User: What is the target?

Advisor: It is ribosomal protein L30, part of the large ribosomal subunit of a Candidatus Bathyarchaeota archaeon. The binder is a nanobody.

User: Here are the starting sequences.

Target: MAQIQSRAGCLLAVRVRGSSGVDDHTENILKTLGLKRVNMAKIFEDTPEIRGALRKVKDRVFWSEANSQILTKLFKARSNITDEYVKERFGVDIQNLSEMLTSGKLKPQELEAKGLKTIFHLHPPKGGFRGSLKNPEGRGGEVGYRRESFKQTIERMI

Nanobody: QVQLQESGGGLVQPGGSLRLSCTASESIDSFYAVGWYRQISGKERELVARITIFNGNTDYSDSVKGRFTITRDNTKNTVYLQMNSLKRGDTAVYYCNAYLRIRGEVEQIWGQGTQVTVSS

Computed backbone of the complex, before any changes:
């Protein structure tokens, strides 16, 4: 068995292209990931399996490792929950919940078990996308794994 | 099963102090939060103080802020509530509470409670 360890923390992925021009195989992967419509975002556990699936749909989504600042904004803006709501279910506030997710101390499925969303409907980014939705970040585009500008793009869609 | 054992309750005069202890039957390093709730006779149980184990952040109800201090000693699997400037309105049963992962799910556990009575 290869000694591939799961990465700690979580990923955030956003679907940015619709079903037009998408083959059935790619659409099935997106459906399995739960990214069924444009501007849907989902929090995933960071595993090799999830990274592999995101690479297979790289032309339709952008994604990166989540950070706690982004997750906190996402929960506050798109979940209609309060610190009190989260404290009741997890004993911590939203900021601490986000830090636990990004450090791997709490997994996304544990949120779902307590009735918190891990899938969100985002707005199109304010000011529009800066690059093509048909190219990766390094070639003037927006899709695929994002190392640069991930936070800025997500924040304009929250 | 993980158990919480409270101690330190008792009778005290107004203005006095008590220190409550809550000791877990195993390490608290992986707990999410440990805290204290109280139930004043005829009222619902309410949060008093809580500490997030991951980073040590604390949370207090407004009615005790400035008078009570929650601390932890992970080497003893224990969380303390220092209660100063006690008032008659602090009379209640105080319960230790913890959030932790049990078999892949986030669960709460409770201690049995310790009586604090503030009376002349």
């Amino acid at each position: 068995m290869a000694q591939i360890q799961s990465r700690a923390g979580c990923l955030l992925a956003v679907r940015v292209r619709g079903s037009s021009g998408v083959d059935d195989h790619t659409e099935n992967i997106l459906k399995t990931l739960g990214l069924k419509r444009v501007n849907m975002a989902k929090i995933f556990e960071d595993t090799p399996e999830i990274r592999g699936a995101l690479r297979k749909v790289k032309d339709r989504v952008f994604w990166s490792e989540a950070n706690s600042q982004i997750l906190t904004k996402l929960f506050k803006a798109r979940s209609n929950i309060t610190d009190e709501y989260v404290k009741e279910r997890f004993g911590v506030d939203i900021q601490n919940l986000s830090e636990m997710l990004t450090s791997g101390k709490l997994k996304p499925q544990e949120l779902e078990a307590k009735g918190l969303k891990t899938i969100f409907h985002l707005h199109p980014p304010k000011g529009g996308f800066r690059g093509s939705l048909k190219n990766p970040e390094g070639r003037g585009g927006e899709v695929g794994y994002r190392r640069e500008s991930f936070k800025q793009t997500i924040e304009r869609m929250i | 099963q993980v158990q919480l054992q409270e101690s330190g309750g008792g009778l005290v005069q107004p203005g006095g102090s008590l220190r409550l202890s809550c000791t877990a039957s195993e390490s608290i390093d992986s707990f999410y939060a440990v805290g204290w709730y109280r139930q004043i006779s005829g009222k619902e149980r309410e949060l008093v103080a809580r500490i997030t184990i991951f980073n040590g952040n604390t949370d207090y109800s407004d009615s005790v802020k400035g008078r009570f201090t929650i601390t932890r000693d992970n080497t003893k699997n224990t969380v303390y509530l220092q209660m100063n400037s006690l008032k008659r309105g602090d009379t209640a049963v105080y319960y230790c509470n913890a959030y932790l992962r049990i078999r892949g799910e986030v669960e709460q556990i409770w201690g049995q409670g310790t009586q604090v009575t503030v009376s002349s």

Where is the site?

Advisor: Numbering each chain sequentially, with no antibody scheme, it lies between target Lys87 and Lys114. Helices supply charged residues plus Phe90, Asn96 and Met100, while loops supply Gly91 to Asp93, Lys105 and Leu106. All structures and binding changes here are computed predictions, not measurements.

User: Do F54I and Y99W make the nanobody bind better?

Advisor: No, predicted binding stays about the same, so neither is kept. Binder Ile54 retains phenylalanine's contacts with target Glu99 and Lys105 and adds Met100. Binder Trp99 still covers target Glu88 to Gly91, but lacks tyrosine's hydrogen bonds to the backbone of Lys87 and Glu88.

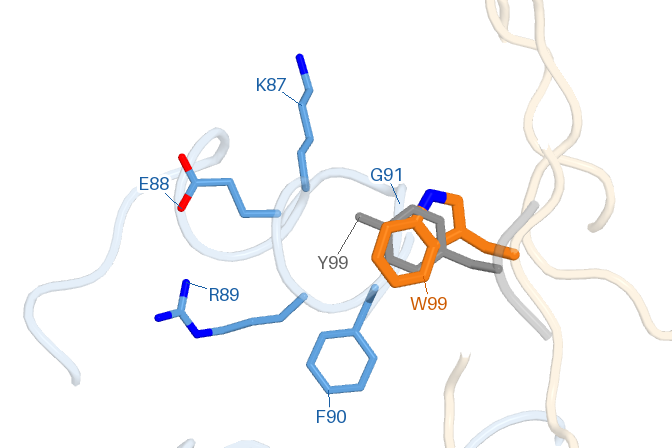
Y99W beside target Lys87 to Gly91, with the old side chain gray, the new orange and the target blue. Each close-up shows one of several predicted models, with close polar atoms joined by dashes; the text goes by what most predictions agree on, which may be fewer bonds.

User: How would you characterise the impact of Y32N and F54K on the bound state?

Advisor: It is predicted to be destabilised, with no reliable pose. Binder Tyr32 rests on target Met100 and Leu106 and hydrogen-bonds to Glu110. Asparagine offers less nonpolar surface, and binder Lys54 might repel target Lys105.

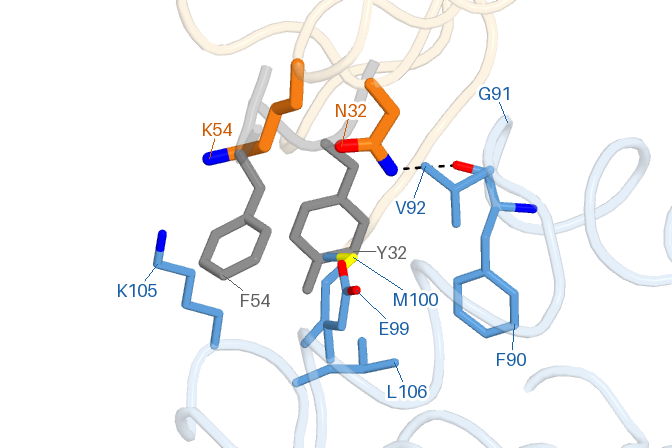
Y32N and F54K near target Glu99, Met100, Lys105 and Leu106.

User: If D59N and Y99V were the only differences from the best design so far, would binding remain the same?

Advisor: No, it is predicted to fall sharply, and the pose is uncertain. Neutralising binder Asp59 forfeits its salt bridge to target Lys87, while valine lacks the reach and hydroxyl of binder Tyr99.

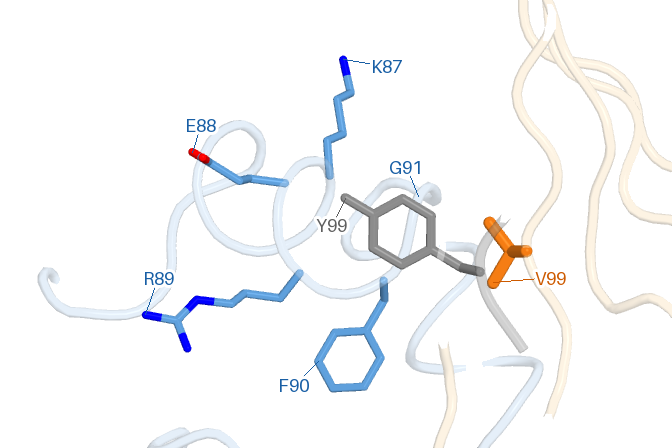
Y99V beside target Lys87 to Gly91.

User: What are A33Y and Q108R likely to do to binding?

Advisor: Likely diminish it greatly, as the prediction finds no dependable pose. Binder Ala33 sits against target Gly91, where a ring may not fit. Binder Gln108 only grazes target Glu88.

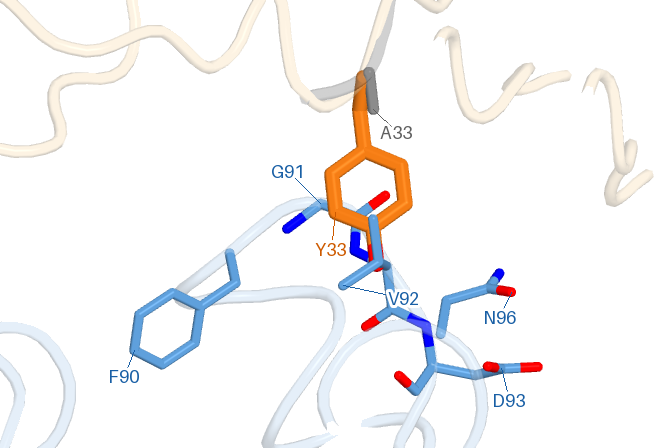
A33Y, overlaid on the earlier pose, near target Phe90 to Asp93.

User: Do R101F and V106I improve binding?

Advisor: No, predicted binding is far worse, with no trustworthy pose. Phenylalanine cannot reproduce binder Arg101's salt bridge to target Glu110 or its hydrogen bond to the Lys105 backbone. Isoleucine also adds bulk where binder Val106 meets target Phe90.

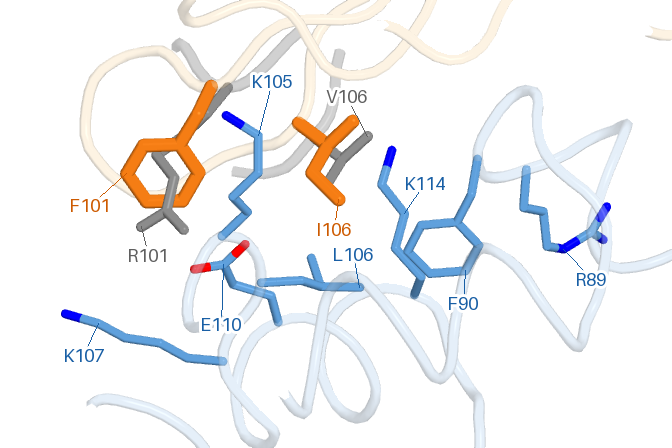
R101F and V106I near target Phe90, Lys105, Glu110 and Lys114.

User: How do N57S and V106Y affect the bound state?

Advisor: The model strongly destabilises it and cannot place the nanobody reliably. Serine may fall short of binder Asn57's hydrogen bond to target Asn96. Tyrosine could crowd target Phe90 and disturb binder Val106's backbone hydrogen bond to target Lys114.

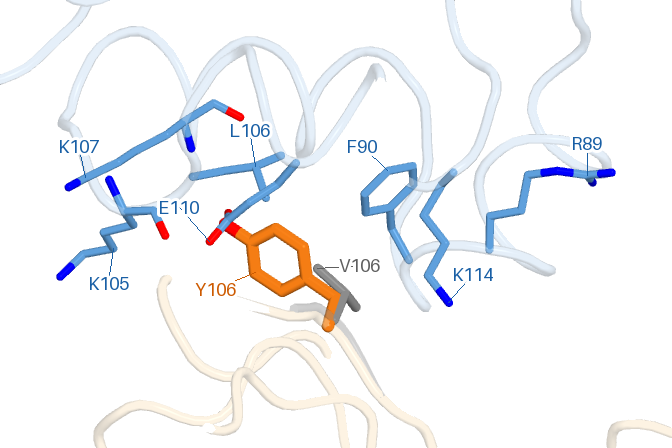
V106Y, overlaid on the earlier pose, near target Phe90 and Lys114.

User: Would binding stay the same with F54N and Y99I?

Advisor: No, a large decrease is predicted, without a clear pose. Both binder positions lose rings. Isoleucine, like valine, probably cannot span target Glu88 to Gly91 as tyrosine and tryptophan do.

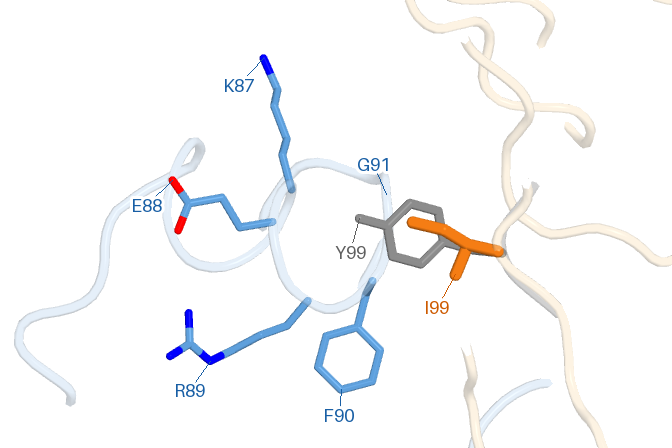
Y99I beside target Lys87 to Gly91.

User: What should I expect from A33L and R101T?

Advisor: Much weaker predicted binding, and an unresolved pose. Leucine may crowd target Gly91, and threonine has neither the length nor the charge to pair with target Glu110.

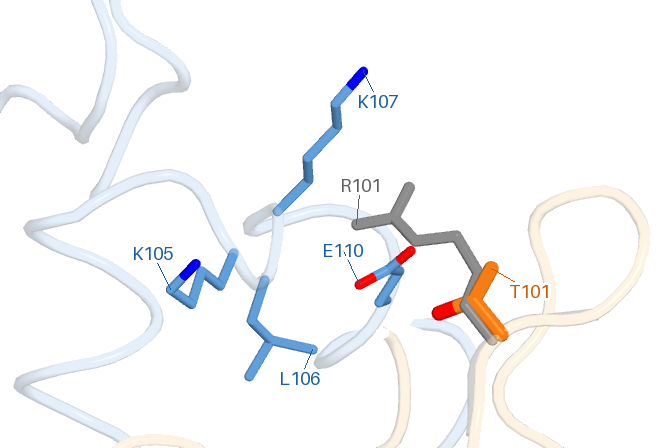
R101T, overlaid on the earlier pose, near target Lys105 and Glu110.

User: Do Y32T and N57Y make it bind better?

Advisor: Yes, predicted binding goes up, making this candidate the best design so far. Binder Thr32 keeps target Met100, gives up Leu106 and Glu110, and hydrogen-bonds to the Phe90 backbone. Binder Tyr57 only brushes the target, and binder positions 52 and 57 both lose hydrogen bonds to target Asn96, while binder Arg101 gains packing against target Glu110. These trades do not clearly explain the gain.

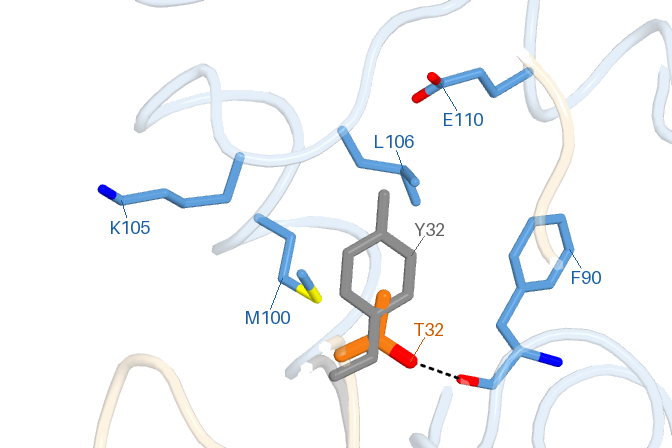
Y32T near target Phe90, Met100, Leu106 and Glu110.

User: What is the impact of F54W and D59Y on the bound state?

Advisor: It is greatly destabilised in the prediction, leaving no credible pose. Tryptophan enlarges binder Phe54, which now lies against target Glu99, Met100 and Lys105. Tyrosine removes the charge that pairs with target Lys87.

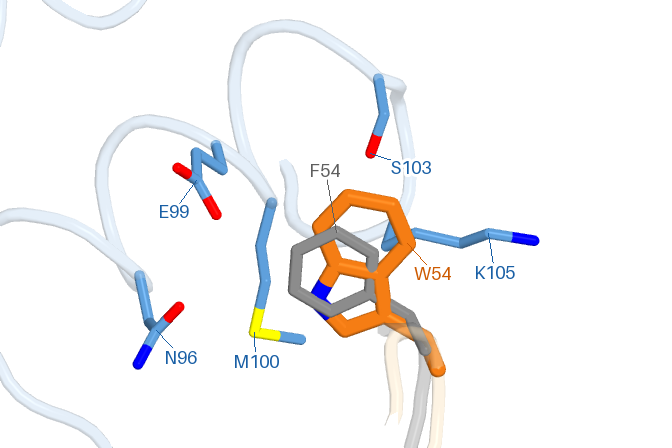
F54W near target Glu99, Met100 and Lys105.

User: With only F54L and Y99V changed, would binding hold steady?

Advisor: No, it is expected to drop steeply, with no settled pose. Leucine keeps binder position 54 nonpolar, so I suspect the lost ring over target Glu88 to Gly91, though this pair cannot establish that.

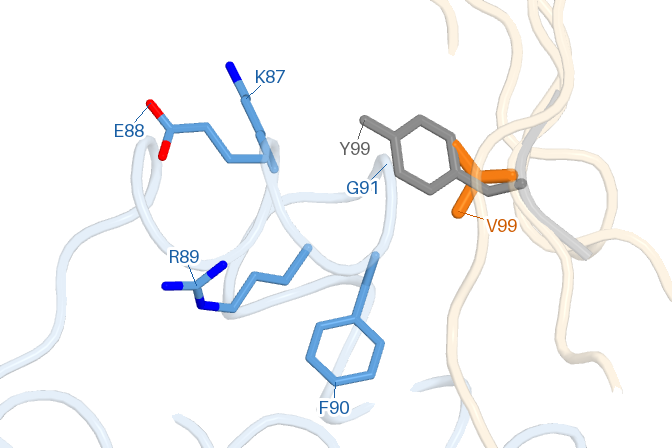
Y99V, overlaid on the earlier pose, beside target Lys87 to Gly91.

User: What are F54Y and Y99W likely to do?

Advisor: Likely diminish binding, by the prediction. Binder Tyr54 loses target Met100 and Lys105 and scarcely reaches Glu99. Binder Trp99 again keeps the packing without the backbone hydrogen bonds, and binder Thr32 loses its bond to target Phe90.

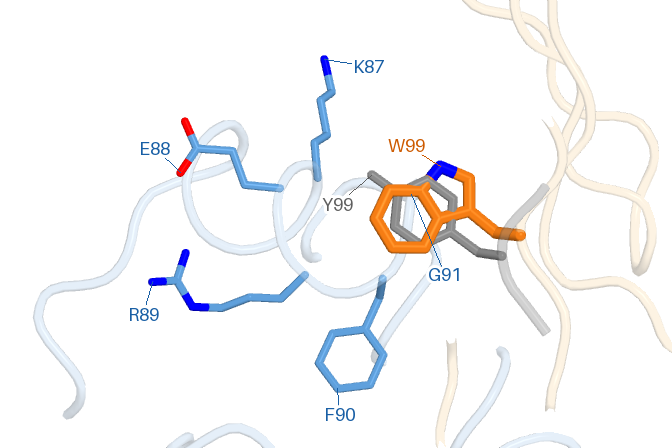
Y99W beside target Lys87 to Gly91.

User: Do F54L and G104R strengthen binding?

Advisor: No, it is predicted to bind worse. Binder Leu54 keeps phenylalanine's partners, and binder Arg104, like the glycine before it, only skims target Glu110, forming no salt bridge. The contacts leave the decline unexplained.

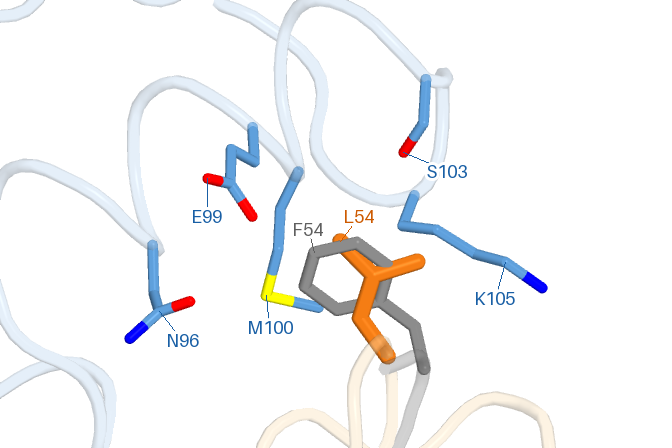
F54L near target Glu99, Met100 and Lys105.

User: How would you describe the bound state with A33H and R101T?

Advisor: Heavily destabilised in the model, with the pose in doubt. Histidine puts bulk against target Gly91, and threonine again removes the salt bridge to target Glu110. Either could be responsible.

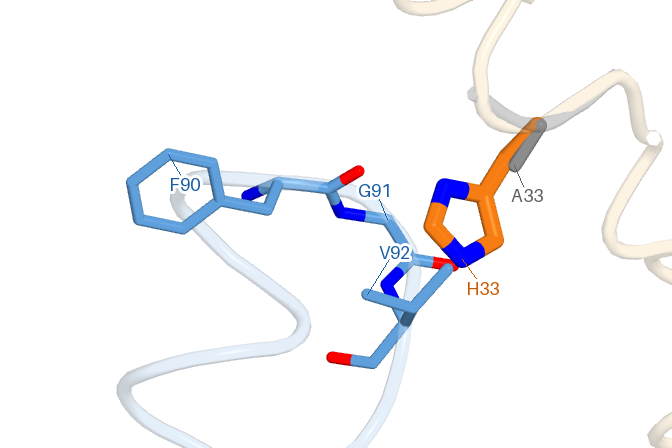
A33H, overlaid on the earlier pose, near target Phe90 to Val92.

User: If A33S and R101K were the only differences, would binding remain the same?

Advisor: No, it is predicted to increase, and this becomes the best design so far. Binder Ser33 stays small and hydrogen-bonds to the target's Gly91 backbone. Binder Lys101 keeps the salt bridge to target Glu110 and bonds to the Lys105 backbone. Binder Thr32 and Arg50 lose hydrogen bonds to the target backbone, and neither substitution can be credited alone.

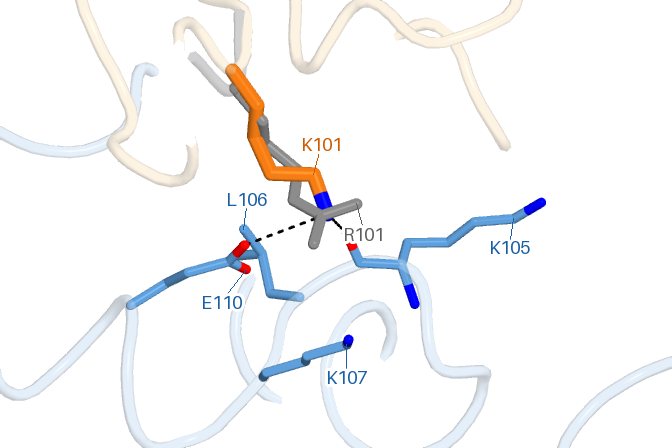
R101K near target Lys105, Leu106, Lys107 and Glu110.

User: What would T32Y and V106Y likely do to binding?

Advisor: Weaken it greatly, the model predicts, with no firm pose. The starting nanobody accommodates Tyr32, so crowding between binder Tyr106 and target Phe90 seems the likelier cause.

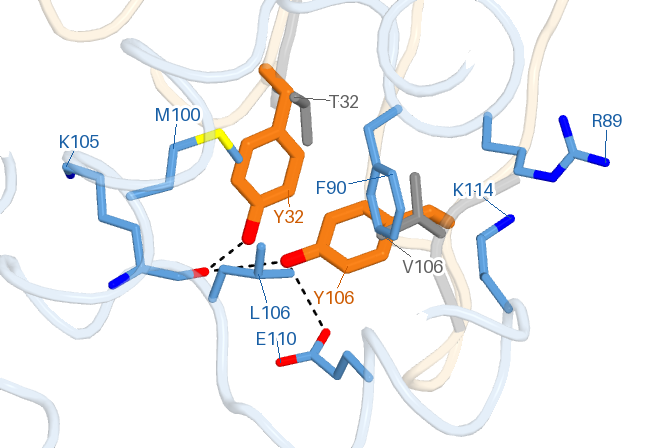
T32Y and V106Y near target Phe90, Met100 and Lys114.

User: Do T32F and K101R make it bind better?

Advisor: Yes, predicted binding rises, so both join the best design so far. Binder Thr32 touches only target Met100, whereas Phe32 also reaches Phe90 and Leu106. Binder Arg101 preserves lysine's salt bridge and hydrogen bond. Fuller coverage of that hydrophobic patch plausibly helps, though the substitutions are not separated.

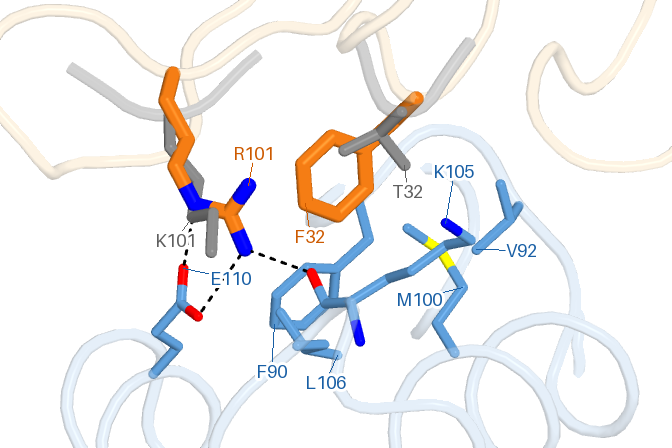
T32F and K101R near target Phe90, Met100, Leu106 and Glu110.

User: How do S33T and F54W affect the bound state?

Advisor: They are predicted to destabilise it greatly. Binder Thr33 touches target Gly91 but loses serine's hydrogen bond. Binder Trp54 keeps phenylalanine's partners, yet neighbouring Thr52 loses target Val92 and Asn55 loses its bond to target Glu99. The added bulk may shift that loop.

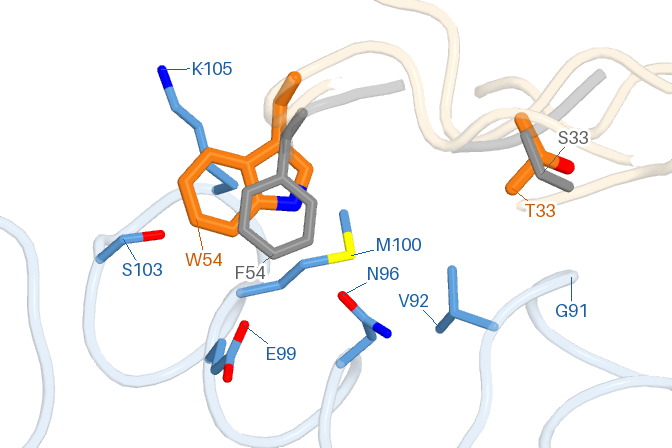
S33T and F54W near target Gly91, Val92, Glu99 and Met100.

User: Which design is best overall?

Advisor: The one carrying Y32F, A33S and N57Y relative to the start. Its predicted binding is far better, and its modelled interface is confident.

Final nanobody: QVQLQESGGGLVQPGGSLRLSCTASESIDSFFSVGWYRQISGKERELVARITIFNGYTDYSDSVKGRFTITRDNTKNTVYLQMNSLKRGDTAVYYCNAYLRIRGEVEQIWGQGTQVTVSS

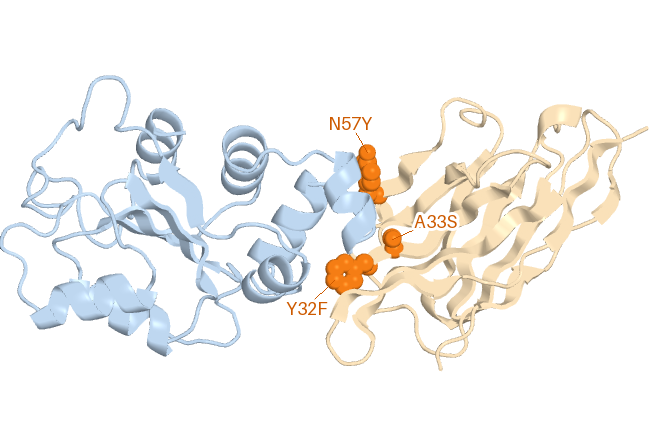
The whole final complex, target pale blue and binder pale orange, with side chains that differ from the start as orange spheres.

User: What does this target want from a binder?

Advisor: The predictions favor phenylalanine at binder position 32, covering target Phe90, Met100 and Leu106, and a very small residue at 33, preferably serine, against target Gly91. They favor binder Tyr99 along target Lys87 to Gly91, Phe54 against target Glu99, Met100 and Lys105, and compact Val106 beside target Phe90. Charges should complement the target, with binder Asp59 facing Lys87 and arginine or lysine at binder 101 facing Glu110. Binder Arg50, Thr52 and Asn55 also contact the target, but are never varied.

Substitutions all come in pairs, so individual preferences are inferences. With that caveat, the predictions argue against extra bulk at binder positions 33 and 106, tryptophan at 54, valine or isoleucine at 99, and removing the charge at 59 or 101.